The target is a bacterial toxin of the RelE/ParE family, from a type II toxin-antitoxin system.

Target sequence: MELTFSKDALKFLKKLPTKDVKRVQTKILYLLNSVEQSGLVPSGELDIKALEGEWQGFLRMRVGKIRIIFAINSELDELQIHGINFRGNAYKTLSVDHAVALKIRT

The starting design is a 77-residue minibinder: MTNLEKMIRNYAKKSPKMRKMGEEFGKENGIEEMPEILNADDEEEFEFELEDFDGEDDLEFIFKLILWFYLLRLKSQ

Predicted starting complex, target first:
């Protein structure tokens, strides 16, 4: 399964303190490993909720005050990180089209 | 080599500074395999898209992300 980051997600990570980046990376890798092994999002262990309405098909993971908007694309075999933002700004800039800035095969 | 190891080698080849970052990271975190990874002669290319990022500083940030993913992967094994 590939892990992809949007341009906006990477720009946000670049601005974060190193300890916060490490925390976000740990949770993203845990999410990736769980989906790879079981095919299921580990919503009992990570703070994840499915989004509704206009954002249907997206999920949101909380990491402290940070919100991570992601999707799982089964056709591409990708875990797609669409956005990373602080509380309150998570949904303002989401694009329907995922512009990939970084692709990682793990 | 794993795909992460191939990415690390490819990024380290982009500049002497990134090579040094990989070496220091391996030493700081006790990664005994890092010298073998950095010196591997692997012609396989990895796809990554950075057209929307400016300058070598963005590549260095991304390399740090890749190194941390690699370390986390090792600890989970």
């Amino acid at each position: 399964m590939e892990l992809t980051f949007s341009k906006d997600a990477l720009k946000f990570l670049k601005k974060l303190p190193t300890k916060d980046v490490k925390r976000v990376q740990t949770k993203i890798l845990y999410l990736l490993n769980s989906v790879e092994q079981s095919g299921l999002v580990p919503s009992g262990e990570l703070d994840i909720k499915a989004l509704e309405g206009e954002w249907q098909g997206f999920l949101r993971m909380r990491v402290g005050k940070i919100r991570i908007i992601f999707a799982i694309n089964s056709e591409l075999d990708e875990l797609q990180i669409h956005g990373i933002n602080f509380r309150g700004n998570a949904y303002k800039t989401l694009s329907v089209d995922h512009a990939v800035a970084l692709k990682i095969r793990t | 080599m794993t795909n992460l190891e191939k990415m690390i080698r490819n990024y380290a080849k982009k500049s002497p500074k990134m090579r040094k970052m990989g070496e220091e990271f391996g030493k700081e975190n006790g990664i005994e395999e890092m010298p073998e990874i950095l010196n591997a002669d692997d012609e396989e290319e990895f796809e990554f898209e950075l057209e929307d990022f400016d300058g070598e500083d963005d590549l260095e940030f991304i390399f740090k992300l890749i190194l941390w993913f690699y370390l986390l992967r090792l600890k989970s094994q």

The site on the target combines a helical surface, spanning K7 to E36, with strand residues L3, F5 and A101 to I104, and the chain's last residues, R105 and T106. It mixes hydrophobic side chains with several lysines. The binder lays helix 4 across it, from D58 to R73, while the preceding loop reaches the target's K7 to K11 and A101, and helix 1 meets I104 and R105. All structures and binding outcomes here are computational estimates, and none has been measured.

## Candidate 1: F61A

With F61A in helix 4, the design is less likely to bind, by the model. The phenylalanine lies against the target's L13 and K14, and with only a methyl group in its place, no reliable complex is predicted. The ring probably matters for covering the leucine and the hydrocarbon stem of the lysine.

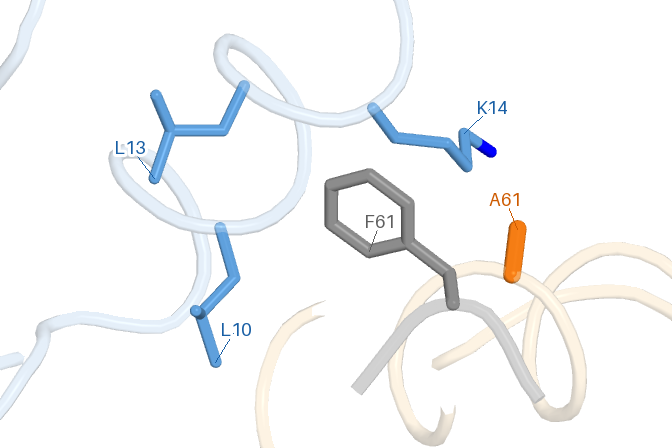
F61A beside target L10, L13 and K14, with the old side chain gray, the new one orange and target residues blue. Only one of the repeated predictions is pictured each time, with dashes for its possible hydrogen bonds; the discussion ignores those that don't recur across predictions.

## Candidate 2: E49R

E49R, in the loop, raises computed binding and is carried forward. The glutamate only grazes the target's V100 and A101, and the arginine only grazes A101. Nearby, the binder's E51 gains a backbone hydrogen bond to target K7, and its F53 trades target A101 for K14. Since the arginine itself does so little, the benefit may come from a resettled loop.

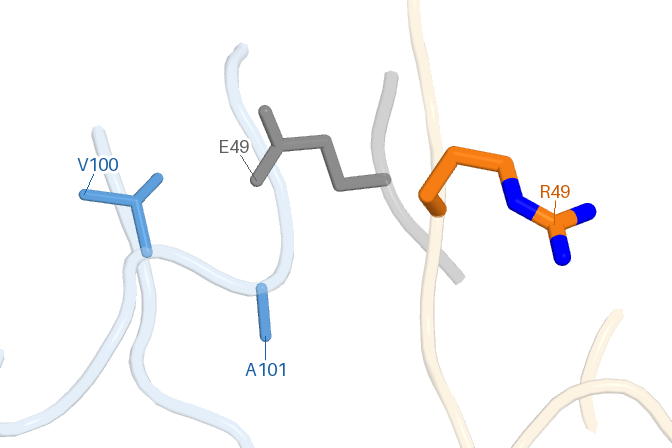
E49R with target V100 and A101.

## Candidate 3: L4M

Adding L4M in helix 1 gives what is expected to be a stronger binder, now the best design so far. The leucine hardly reaches the target's I104 and R105, whereas the longer, flexible methionine rests on I104 and T106, which plausibly explains the gain.

Elsewhere, the binder's D52 packs against target K7 and forms a salt bridge with K11, and its I62 meets target L10. Both contacts gained with E49R disappear, as does the packing of binder R73 on target L29.

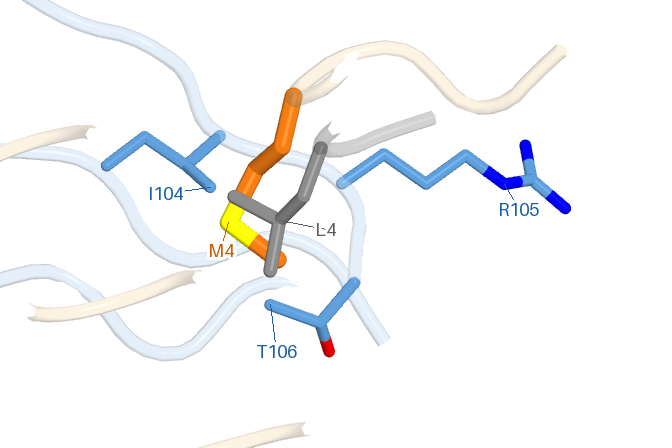
L4M with target I104, R105 and T106.

## Candidate 4: W68L

Computed binding goes down with W68L in helix 4. Leucine still touches the target's K22 and Q25, as tryptophan does, but the binder's F69 loses target I28, its L72 loses L29, and the salt bridge from its D52 to K11 opens. A flat ring may lie better along these long polar side chains and help seat the neighboring helix residues.

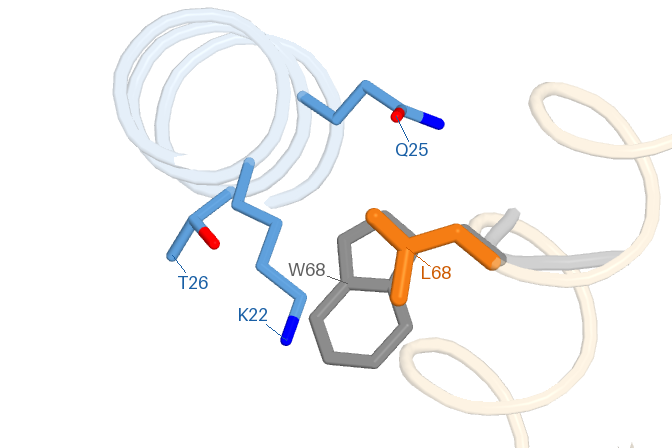
W68L with target K22, Q25 and T26.

## Candidate 5: F69Y

F69Y, also in helix 4, makes the design far less likely to bind, by the model. The phenylalanine sits among the target's L3, F5, Q25, I28, L29 and I104, and the tyrosine version has no dependable docked structure. The added hydroxyl likely finds neither room nor a good hydrogen-bond partner in this largely hydrophobic pocket.

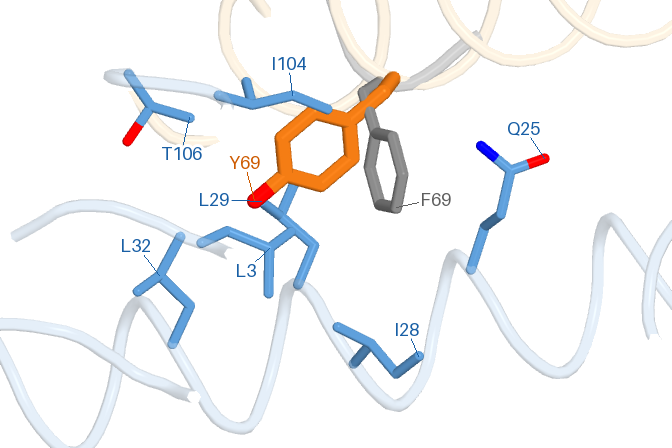
F69Y, laid onto the earlier design's pose, with target L3, Q25, I28, L29, L32, I104 and T106.

## Candidate 6: F61R

With F61R, computed binding falls sharply. The ring's packing against the target's L13 and K14 gives way to a complex the model cannot place with confidence. Arginine is large, but it presumably covers the leucine poorly, and it brings a positive charge next to a lysine.

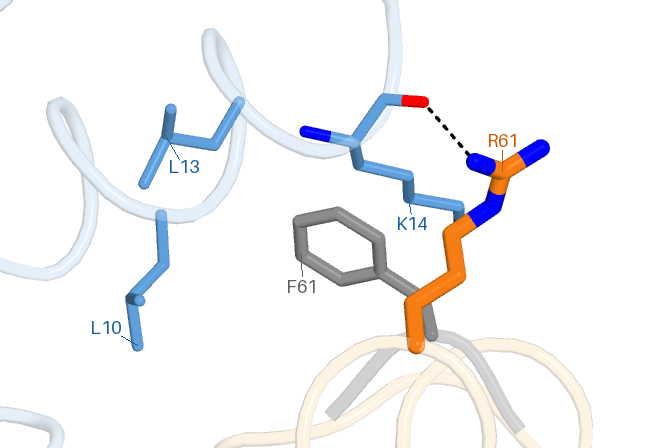
F61R with target L10, L13 and K14.

## Candidate 7: L72E

L72E, late in helix 4, is expected to be a much weaker binder. Leucine rests on the target's Q25 and L29, while glutamate just brushes L29. The binder's W68 picks up target T18 and V21, but its L50 leaves A101 and its D52 loses the bridge to K11. A carboxylate seems a poor cover for the target's leucine, and the interface shifts around it.

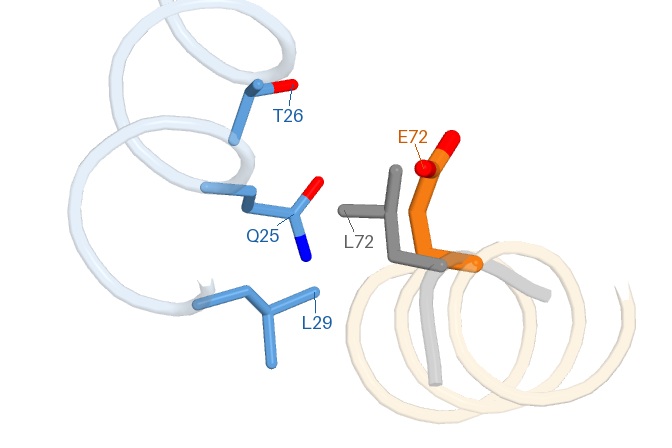
L72E with target Q25, T26 and L29.

## Candidate 8: R73L

The model finds binding less likely after R73L in helix 4. Arginine hydrogen-bonds to the target's N33 and T106, forms a salt bridge with E36 and packs against T106. Leucine keeps that packing and adds L29, but makes none of the polar links, and the binder's F69 slips off target I28. The cost could lie in the missing links or in how a branched side chain fits here.

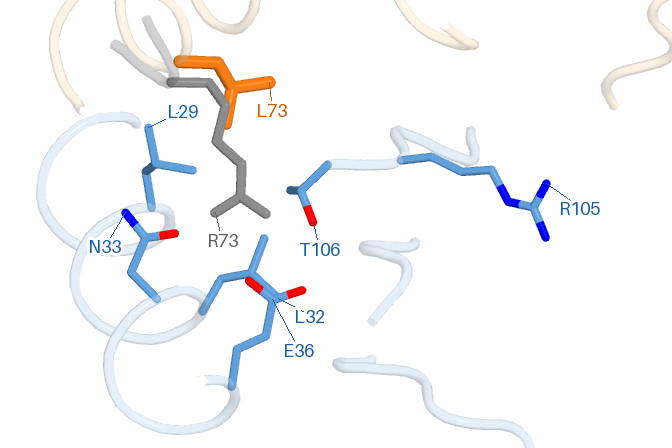
R73L with target L29, L32, N33, E36, R105 and T106.

## Candidate 9: L72I

L72I lowers computed binding. Isoleucine touches the same target residues as leucine, Q25 and L29, yet the binder's I62 loses target L10 and its F69 loses I28, while its F53 gains K14. Hydrophobicity alone is apparently not enough: branching next to the backbone may change how helix 4 settles on the target.

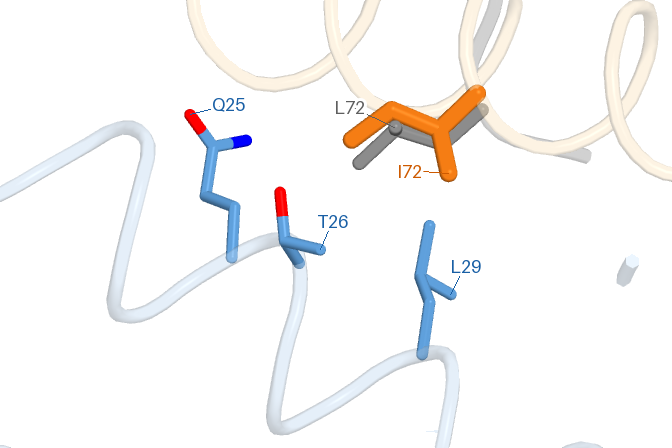
L72I with target Q25, T26 and L29.

## Candidate 10: L72T

The L72T design is expected to be a far weaker binder. Threonine keeps the target's L29 but lets go of Q25, and the binder's I62 again loses target L10. It branches like isoleucine and is also smaller and polar. Taken with glutamate, this suggests that polarity is costlier here than a change of shape alone.

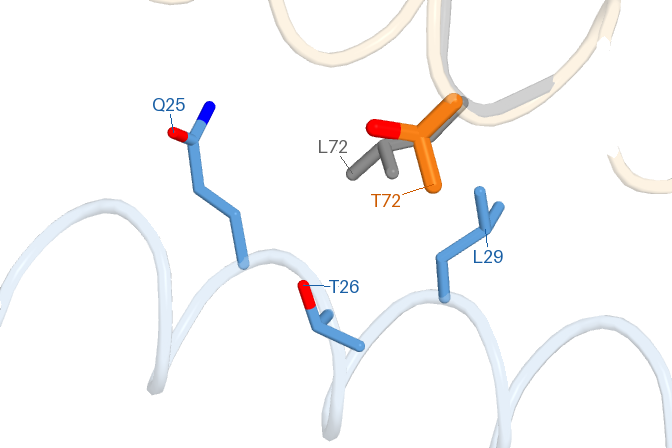
L72T with target Q25, T26 and L29.

## Candidate 11: F69H

Computed binding drops steeply with F69H. Phenylalanine fills the pocket around the target's L3, F5, I28, L29 and I104, and histidine yields no trustworthy bound arrangement. Histidine is smaller than phenylalanine and tyrosine is larger, but both add polar atoms, so the pocket appears to need a wholly nonpolar ring.

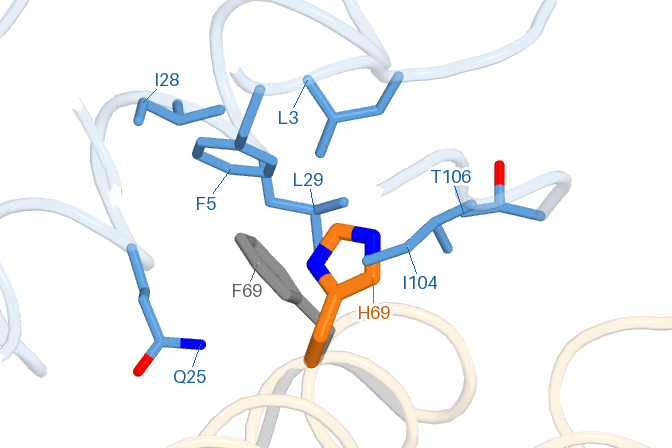
F69H, laid onto the earlier design's pose, with target L3, F5, Q25, I28, L29, I104 and T106.

## Candidate 12: F53D

F53D, in the loop, leaves the design less likely to bind, by the model. The phenylalanine lies on the target's L10 and K11, whereas the aspartate makes no lasting contact despite the lysines on this face. The binder's L50 also loses target A101, and its D52 loses both packing and a salt bridge with K7. Another charge in this acidic loop may unsettle it.

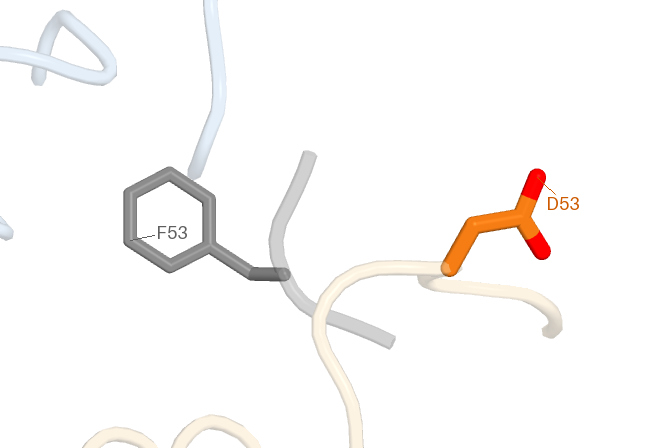
F53D, with the old binder laid onto the new pose and no target residue close enough to be drawn.

## Candidate 13: F61L

By the model, F61L is much less likely to bind. Leucine holds on to the target's K14 but, unlike phenylalanine, misses L13. The binder's I62 loses target L10 and its D52 loses the bridge to K11, though its F53 regains A101. An aliphatic side chain seems unable to span this patch as the ring does.

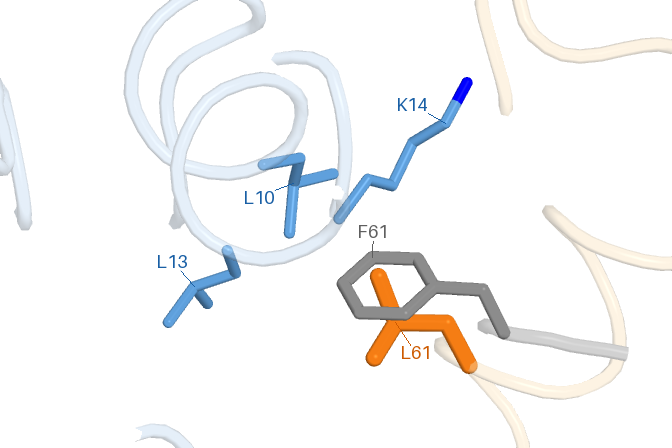
F61L with target L10, L13 and K14.

## Candidate 14: W68Y

Computed binding goes up with W68Y, which joins E49R and L4M in the best design so far. Tyrosine lies on the target's K22 and Q25 just as tryptophan does, and the only contact change is the loss of the bridge from binder D52 to target K11, so the contacts do not explain the gain. Set beside leucine, the result suggests that a ring suits this spot, perhaps especially a smaller one with a polar tip.

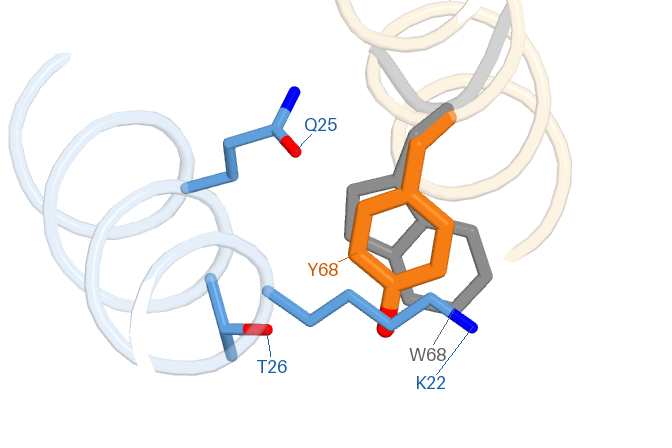
W68Y with target K22, Q25 and T26.

## Candidate 15: R73M

R73M leaves computed binding essentially unchanged, and arginine stays. Methionine packs against the target's T106 but gives up the hydrogen bonds to N33 and T106 and the salt bridge with E36. The binder's S76 also loses its hydrogen bond to target N33, while its M7 gains I104. The polar links thus look dispensable, and leucine's poorer result more likely reflects shape, since arginine and methionine are both long and flexible.

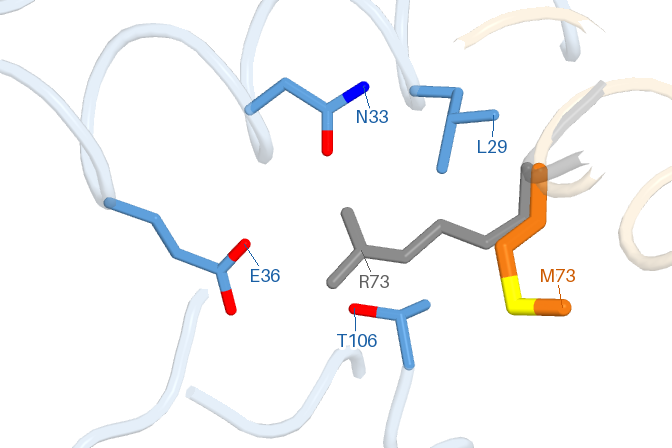
R73M with target L29, N33, E36 and T106.

## Candidate 16: F53Y

With F53Y, the design is about as likely to bind as before, by the model, and the edit is not kept. Phenylalanine here touches the target's K7, L10 and K11, while tyrosine has no persistent contact. The binder's N3, L50 and D52 lose links to target R105, A101 and K7, respectively, but its M7, I62 and F69 gain packing on I104, L102 and L29.

Those gains may offset the losses. Since tyrosine and aspartate both lose contact, that alone cannot account for aspartate's poorer result.

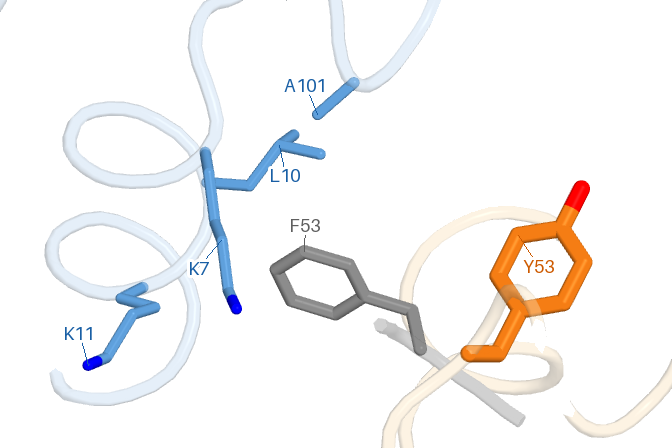
F53Y with target K7, L10, K11 and A101.

## Candidate 17: F61D

F61D is expected to be a much weaker binder. Without the ring against the target's L13 and K14, the model again finds no convincing complex. Aspartate could in principle pair with K14, but it offers nothing to L13 and sits near the binder's own D58. With neither charge working here, broad nonpolar coverage is the likely requirement.

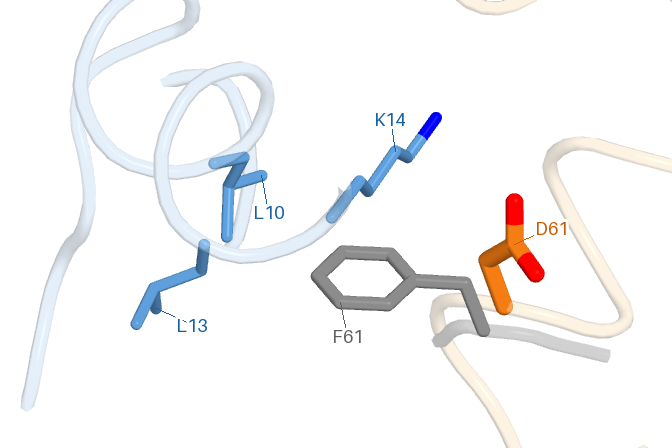
F61D with target L10, L13 and K14.

## What the target wants

The best design overall carries L4M, E49R and W68Y. It is far more likely to bind than the starting design, by the model, and its interface is predicted with confidence.

Final sequence: MTNMEKMIRNYAKKSPKMRKMGEEFGKENGIEEMPEILNADDEEEFEFRLEDFDGEDDLEFIFKLILYFYLLRLKSQ

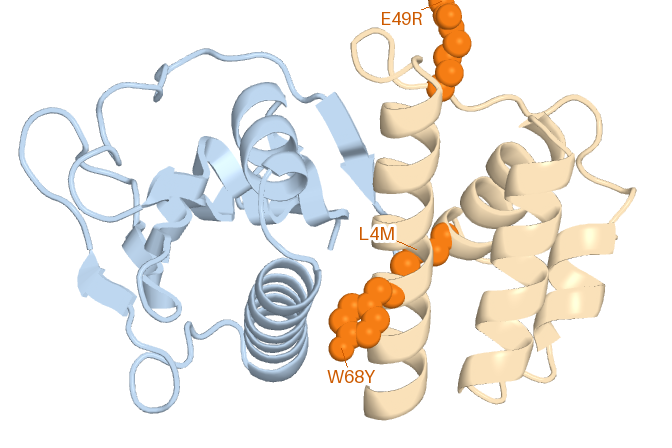
The whole final complex, with the target pale blue, the binder pale orange and the side chains that differ from the start as orange spheres.

The predictions favor an interface carried by three hydrophobic residues on the binder's helix 4: F61 across the target's L13 and K14, F69 in the pocket by L3, F5, I28 and I104, and L72 against Q25 and L29. Every replacement tried at these positions lowers computed binding, so polar groups, charges and even similar hydrophobic substitutes such as F61L and L72I are best avoided.

Around that core, the model prefers an aromatic residue, best of all tyrosine, at binder position 68 against the target's K22 and Q25, and methionine at position 4 reaching I104 and T106. Position 73 takes a long, flexible side chain, charged or not, more readily than leucine. In the loop, arginine is favored over glutamate at 49, and either phenylalanine or tyrosine over aspartate at 53. Although the site is rich in lysines, the predictions favor well-fitted packing over replacing the binder's rings with acids.